The target was a response regulator receiver from Pseudodesulfovibrio.

Target sequence: MKILLVDDEVELVSAMAERLQLRGYDADWTDSGDDALVMARTCSYDLAVLDIRMPKISGLELKRRLFELCPSMKFIFLSGQGSESDFKEGCAGGVCYLIKPIRIEDLVARIEEDATHGGDQ

Starting nanobody, numbered sequentially along the chain: QVQLVESGGGSVQAGGSLRLSCAASGSISRLKQFGWFRQAPGKEREGVAALNSVLGATYYADSVKGRFTVSLDNAKNTVYLQMNSLKPEDTALYYCAAANGVSRVNLLPIIYRYWGQGTQVTVSA

Predicted starting complex, target first:
Amino acid sequence: MKILLVDDEVELVSAMAERLQLRGYDADWTDSGDDALVMARTCSYDLAVLDIRMPKISGLELKRRLFELCPSMKFIFLSGQGSESDFKEGCAGGVCYLIKPIRIEDLVARIEEDATHGGDQ
Amino acid sequence: QVQLVESGGGSVQAGGSLRLSCAASGSISRLKQFGWFRQAPGKEREGVAALNSVLGATYYADSVKGRFTVSLDNAKNTVYLQMNSLKPEDTALYYCAAANGVSRVNLLPIIYRYWGQGTQVTVSA
């Protein structure tokens, strides 16, 4: 499984990627939606972990563009507490949500849950 | 684990050239971006050049544009910094850095997780 993490908070996203790599996951990161689309052009990523609120492009819009490019890609959204309270933790329709701040163990559990459910949508 | 080892530093007169090398070893397949940084005595570490191996792009600080060139030799897993038309202001300890991701702010140290120990460049008037 190859994972792409996208979050405009560089220190956060680079640390999350490193911690996933220490646990044996193949994880890359970027702080830009435009760069994420370039990195994903070969459809080599199975899962994208997207921050919902980013400058210039929301994680929801980035998901739409990534899905058009790579229809088999799965998604986990990261939502900020208090400012995006419409989102609940969980998975529905092949899309999972986590509420910040994120513990690495919770992210790993959500990743493994996606893999177990076969990844349709 | 990633190790970065710089070499090629030294002393040169103004107008001269040097080529720095940064040999990467270990779990290097995860490295997506390389940067060169420098720090002069009493100054903050500043970004000099960056190479994005995923996007195939290079980036330079305004102070070195047209004089410095960053490149990557994939066969040797070695990043180079060719420094031409050197000035006394280029005197600094030069660091190689690497990241497992891609950032638009690629001349900022915060995006780099792996660092070499540095190689000294001294440019005399």
């Amino acid at each position: 499984m190859k994972i792409l993490l996208v979050d405009d908070e560089v220190e956060l996203v680079s640390a999350m990627a490193e911690r996933l790599q220490l646990r044996g996951y193949d994880a890359d990161w970027t702080d830009s939606g435009d760069d994420a689309l370039v990195m994903a052009r070969t459809c080599s990523y199975d899962l994208a972990v997207l921050d919902i609120r980013m400058p210039k492009i929301s994680g929801l819009e980035l998901k739409r563009r990534l899905f058009e490019l790579c229809p088999s890609m799965k998604f986990i959204f990261l939502s900020g507490q208090g400012s995006e309270s419409d989102f609940k933790e969980g998975c529905a329709g092949g899309v999972c949500y986590l509420i910040k701040p994120i513990r690495i163990e919770d992210l790993v559990a959500r990743i493994e849950e996606d893999a177990t459910h076969g990844g349709d949508q | 684990q990633v190790q970065l080892v710089e070499s090629g530093g030294g002393s040169v007169q103004a107008g001269g050239s040097l080529r720095l090398s940064c040999a990467a070893s270990g779990s290097i397949s995860r490295l997506k971006q390389f940067g060169w940084f420098r720090q002069a005595p009493g100054k903050e570490r500043e970004g000099v050049a960056a190479l994005n191996s995923v996007l195939g792009a290079t980036y330079y600080a305004d102070s070195v544009k047209g004089r410095f060139t960053v490149s990557l030799d994939n066969a040797k897993n070695t990043v180079y910094l060719q420094m031409n038309s050197l000035k006394p202001e280029d005197t600094a300890l030069y660091y190689c850095a690497a990241a497992n991701g891609v950032s638009r702010v690629n001349l900022l140290p915060i995006i780099y997780r792996y660092w070499g120990q540095g190689t000294q460049v001294t440019v005399s008037a």

All structures and binding effects described here were computed, and none was measured.

The first step swapped L to S at position 55, in the binder's CDR2, and gave a better predicted binder, which became the template for further swaps. The leucine had rested against target V38. Serine made no lasting contact, but the neighbouring binder residue V54 now reached V38, which may have made the larger side chain dispensable.

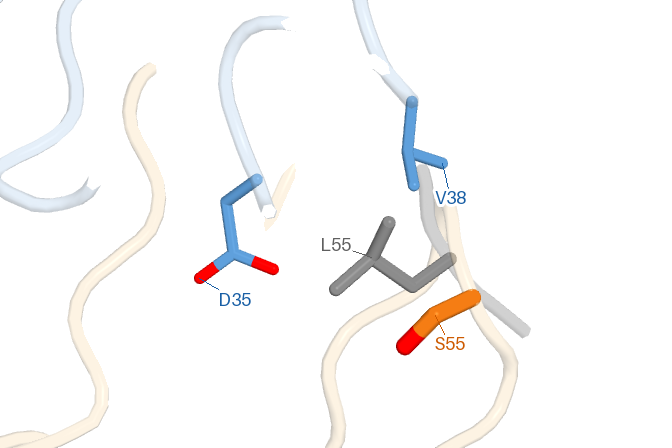
L to S at position 55, with the old side chain in gray, the new one in orange and target D35 and V38 in blue. These views use one predicted model apiece and draw its polar contacts as dashes; the text follows the consensus of the predictions, so the two can differ.

Swapping A to P at position 99 and V to L at position 102, both in CDR3, produced a much poorer predicted binder. Binder V102 had formed backbone-to-backbone hydrogen bonds with target W29 and D31. Leucine still lay against target D35 and M39 but lost the D31 bond, and binder V54 parted from M39. P99 only grazed target W29. Either the longer leucine or the rigid proline could have shifted the loop, and neither was kept.

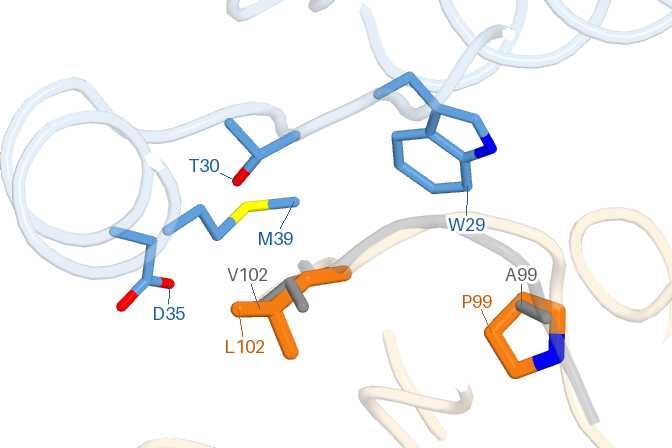
V to L at position 102 and A to P at position 99, with target W29, T30, D35 and M39.

The next step combined three CDR3 swaps: N to S at position 100, N to P at position 106 and I to L at position 110. This was a better predicted binder and replaced the template. S100 kept the hydrogen bond to target Q21 while giving up one to the backbone of target A27. L110 lay against target E11 as isoleucine had, and position 106 stayed off the target. Binder R104 gained a backbone hydrogen bond to target D31 and contact with target S32, suggesting a better-seated loop, although no single swap could be credited.

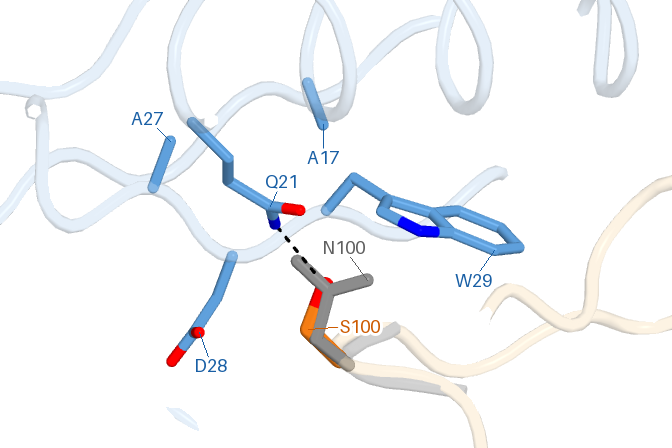
N to S at position 100, with target Q21, A27 and W29.

With N to Y at position 52, in CDR2, the design became a poorer predicted binder and was set aside. Asparagine had brushed target D35, whereas tyrosine found no stable partner. Binder V54 also lost its contact with target M39, so the bulky ring may have disturbed nearby packing.

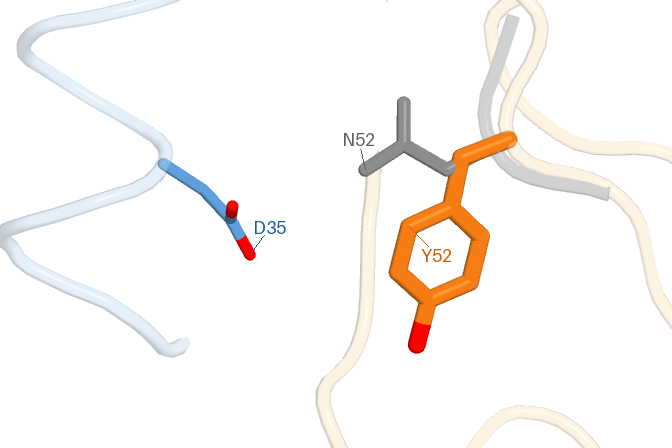
N to Y at position 52, with target D35.

Swaps of R to S at position 30, in CDR1, and V to R at position 105, in CDR3, yielded a better predicted binder, and both were carried forward. R30 had skimmed target Q21, D26 and D28, while serine skimmed only D28. Position 105 traded packing against target V10 for faint contact with V10 and D31. An arginine near the acidic D31 may have been favorable, but these marginal contacts did not explain the gain.

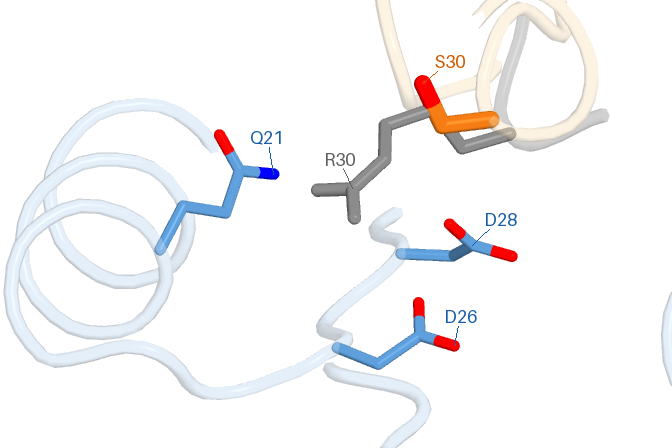
R to S at position 30, with target Q21, D26 and D28.

Changing A to S at position 57, in CDR2, left predicted binding essentially unchanged. Neither side chain engaged the target, and the template kept its alanine.

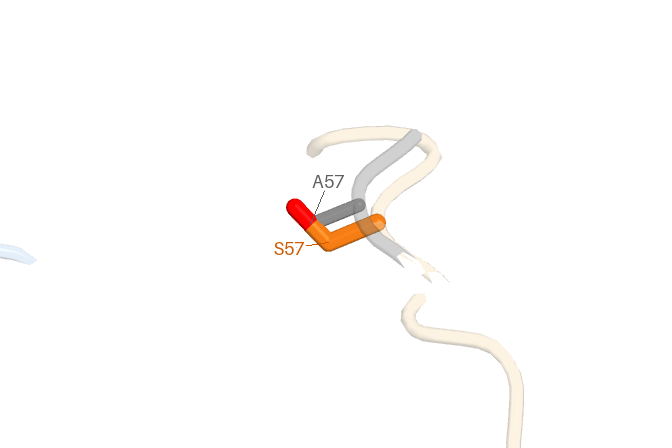
A to S at position 57, with no target residue near enough to show.

A much different CDR3 came from G to F at position 101, S to D at position 103 and R to H at position 113. The variant was a far poorer predicted binder and was dropped. It could not be placed reliably on the target, so only the old contacts offered clues. G101 had sat lightly against target W29, S103 had touched W29 and hydrogen-bonded to target D31, and R113 had hydrogen-bonded to target Q21. Crowding by the phenyl ring and repulsion between the new aspartate and D31 were both plausible.

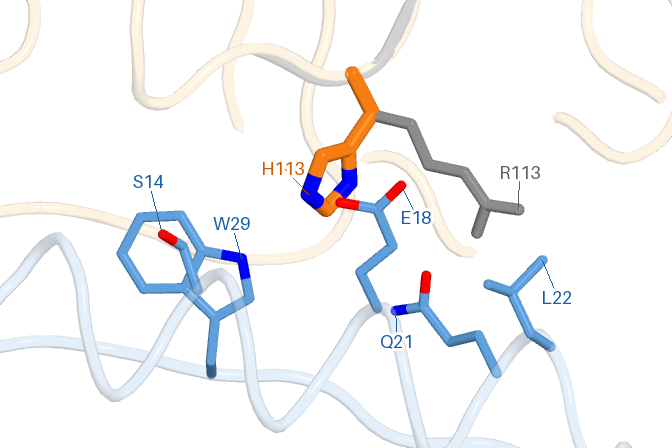
R to H at position 113, overlaid on the template's pose, with target S14, E18 and Q21.

Swapping R to W at position 104 and R to F at position 113 also gave a much poorer predicted binder, with no dependable bound structure. In the template, R104 held target D31 through hydrogen bonds and a salt bridge and leaned on target S32, while R113 bonded to target Q21. Aromatic rings probably made poor substitutes for positive, hydrogen-bonding groups on this acidic surface, and both arginines stayed.

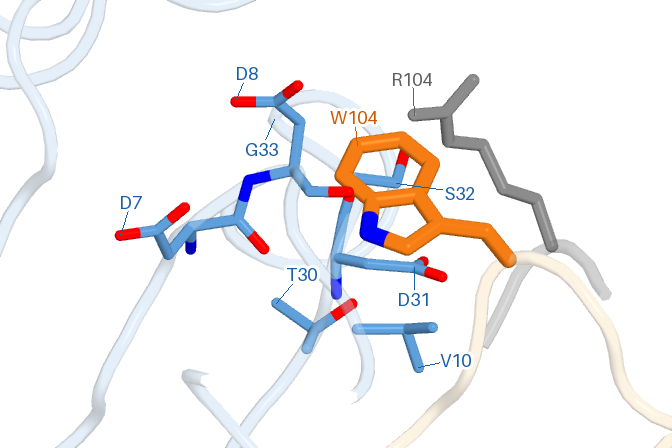
R to W at position 104, overlaid on the template's pose, with target D8, D31 and S32.

Another step introduced S to E at position 55, G to I at position 101 and L to F at position 110. The result, a far poorer predicted binder of uncertain placement, was discarded. S55 had been free of steady contact, G101 had bordered target W29, and L110 had lain against target E11. Added bulk in CDR3 or an extra negative charge in CDR2 could have been responsible.

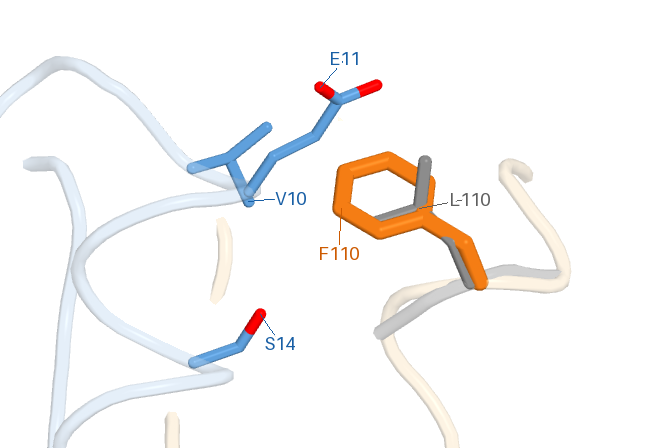
L to F at position 110, overlaid on the template's pose, with target V10, E11 and S14.

Together, R to Y at position 104, L to K at position 110 and R to L at position 113 made a much poorer predicted binder, leaving the template as it was. Y104 retained its backbone hydrogen bond to target D31 but lost the salt bridge, the bond to the D31 backbone and the contact with target S32. L113 touched target E18 instead of bonding to Q21. K110 gained a salt bridge with target E11, and binder I111 reached target V10, but these additions apparently could not offset the loss of the arginines.

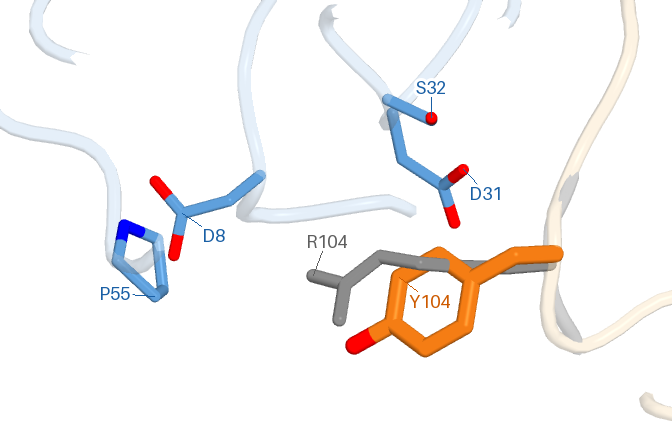
R to Y at position 104, with target D8, D31, S32 and P55.

An F to Y swap at position 34, in CDR1, gave a comparable predicted binder and was not adopted at this step. Neither ring made steady contact with the target, and a new contact between binder R113 and target E18 brought no evident benefit.

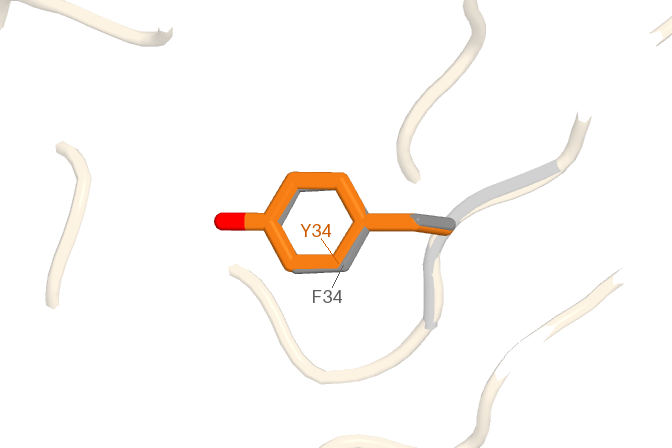
F to Y at position 34, with no target residue near enough to show.

The combination of K to R at position 32, G to S at position 101 and R to Y at position 113 was a far poorer predicted binder and was not retained. No trustworthy complex emerged. K32, in CDR1, had formed a salt bridge with target D28 while lying near the like-charged target K2. Since arginine preserved that charge, the likelier causes were the new side chain beside target W29 or the removal of the arginine that bonded to target Q21.

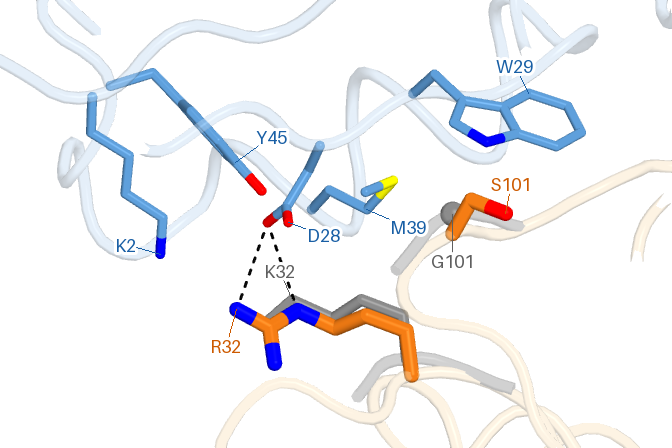
K to R at position 32 and G to S at position 101, overlaid on the template's pose, with target K2, D28, W29 and M39.

On its own, V to H at position 102 produced a much poorer predicted binder, so valine remained. Histidine preserved the backbone hydrogen bonds to target W29, T30 and D31 and added a bond to target D35, but it no longer packed against target M39. Taken with the earlier leucine variant, this suggested a site suited to a compact, nonpolar side chain.

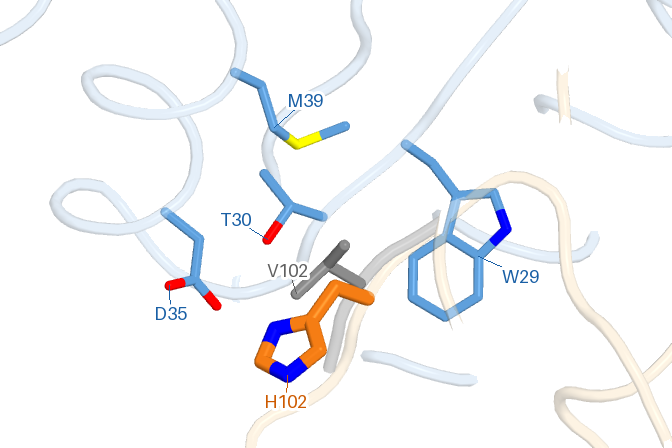
V to H at position 102, with target W29, T30, D35 and M39.

A single swap of G to L at position 101 gave a far poorer predicted binder, with no well-defined position on the target, and was rejected. Glycine had only grazed target W29, but it directly preceded V102, whose backbone paired with the target's. A side chain here probably lacked room or restricted the loop's shape. That reading also fitted the phenylalanine, isoleucine and serine variants, although those carried other swaps.

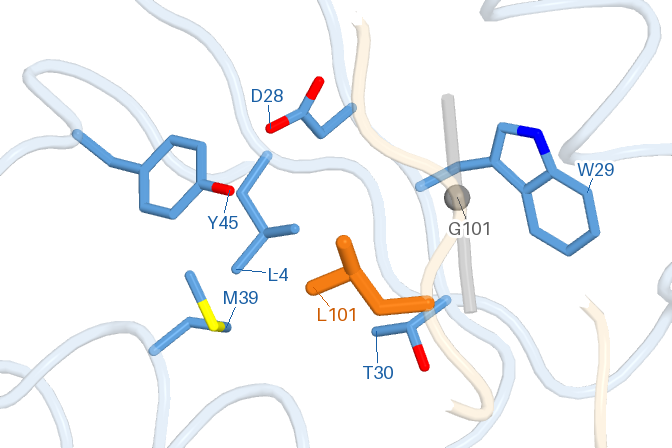
G to L at position 101, overlaid on the template's pose, with target D28, W29, T30 and M39.

The following step swapped L to I at position 31 and F to Y at position 34, in CDR1, and S to A at position 53, in CDR2. A better predicted binder resulted, and all three entered the template. None of these positions steadily touched the target before or after, but binder K32 gained contact with target M39, hinting at an indirect adjustment of the loops. Because Y34 alone had been neutral, the gain probably required at least one of the other swaps.

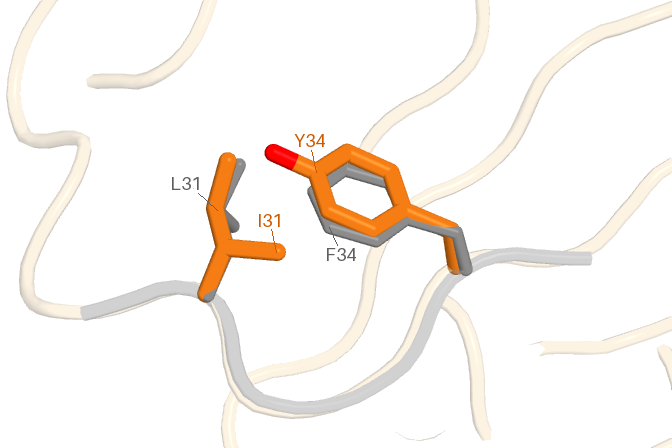
L to I at position 31 and F to Y at position 34, with no target residue near enough to show.

Swapping S to N at position 103 made the design a much poorer predicted binder, and serine was kept. Serine had rested on target W29 and hydrogen-bonded to target D31. Asparagine touched target V10, W29 and D31 but lacked the hydrogen bond, suggesting that a small, well-placed hydroxyl mattered more than broader contact.

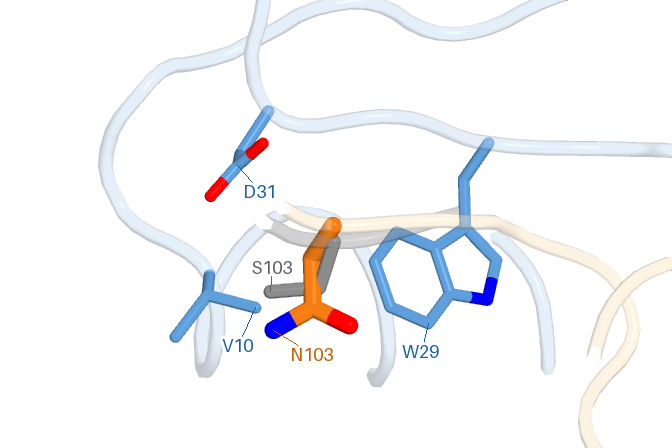
S to N at position 103, with target V10, W29 and D31.

The best design overall was the last template, carrying S30, I31, Y34, A53, S55, S100, R105, P106 and L110. It was a far better predicted binder than the starting nanobody, and its interface was modelled with confidence.

Final sequence: QVQLVESGGGSVQAGGSLRLSCAASGSISSIKQYGWFRQAPGKEREGVAALNAVSGATYYADSVKGRFTVSLDNAKNTVYLQMNSLKPEDTALYYCAAASGVSRRPLLPLIYRYWGQGTQVTVSA

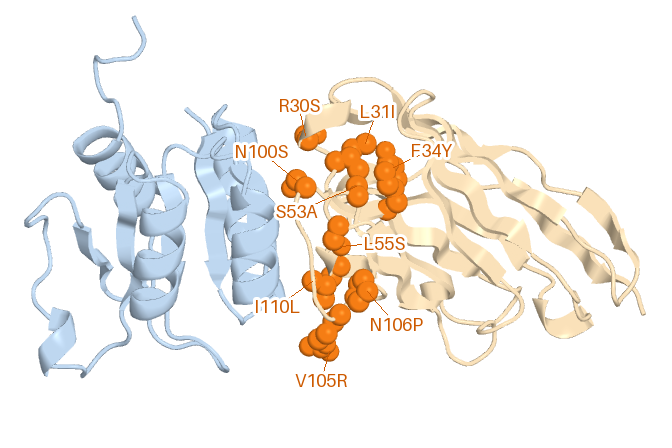
The final complex, with the target in pale blue, the binder in pale orange and side chains that differ from the start as orange spheres.

The predictions favored a binder whose CDR3 paired its backbone with target W29 to D31. That segment did best with glycine at 101, a compact valine at 102 against target D35 and M39, serine at 103 bonding to target D31, and arginine at 104 forming a salt bridge with the same aspartate. Serine at 100 linked it to target Q21 and W29. Around this core, binder K32 paired with target D28, V54 covered target V38 and M39, L110 and I111 lay against target E11 and W29 respectively, and R113 met target E18. Predicted gains came from swaps that left positions 101 to 104 intact. The predictions argued against a side chain at 101, larger residues at 102 or 103, and tyrosine at 52. They also disfavored replacing the arginines at 104 and 113 with aromatic or nonpolar residues, although those swaps were only tested in combinations.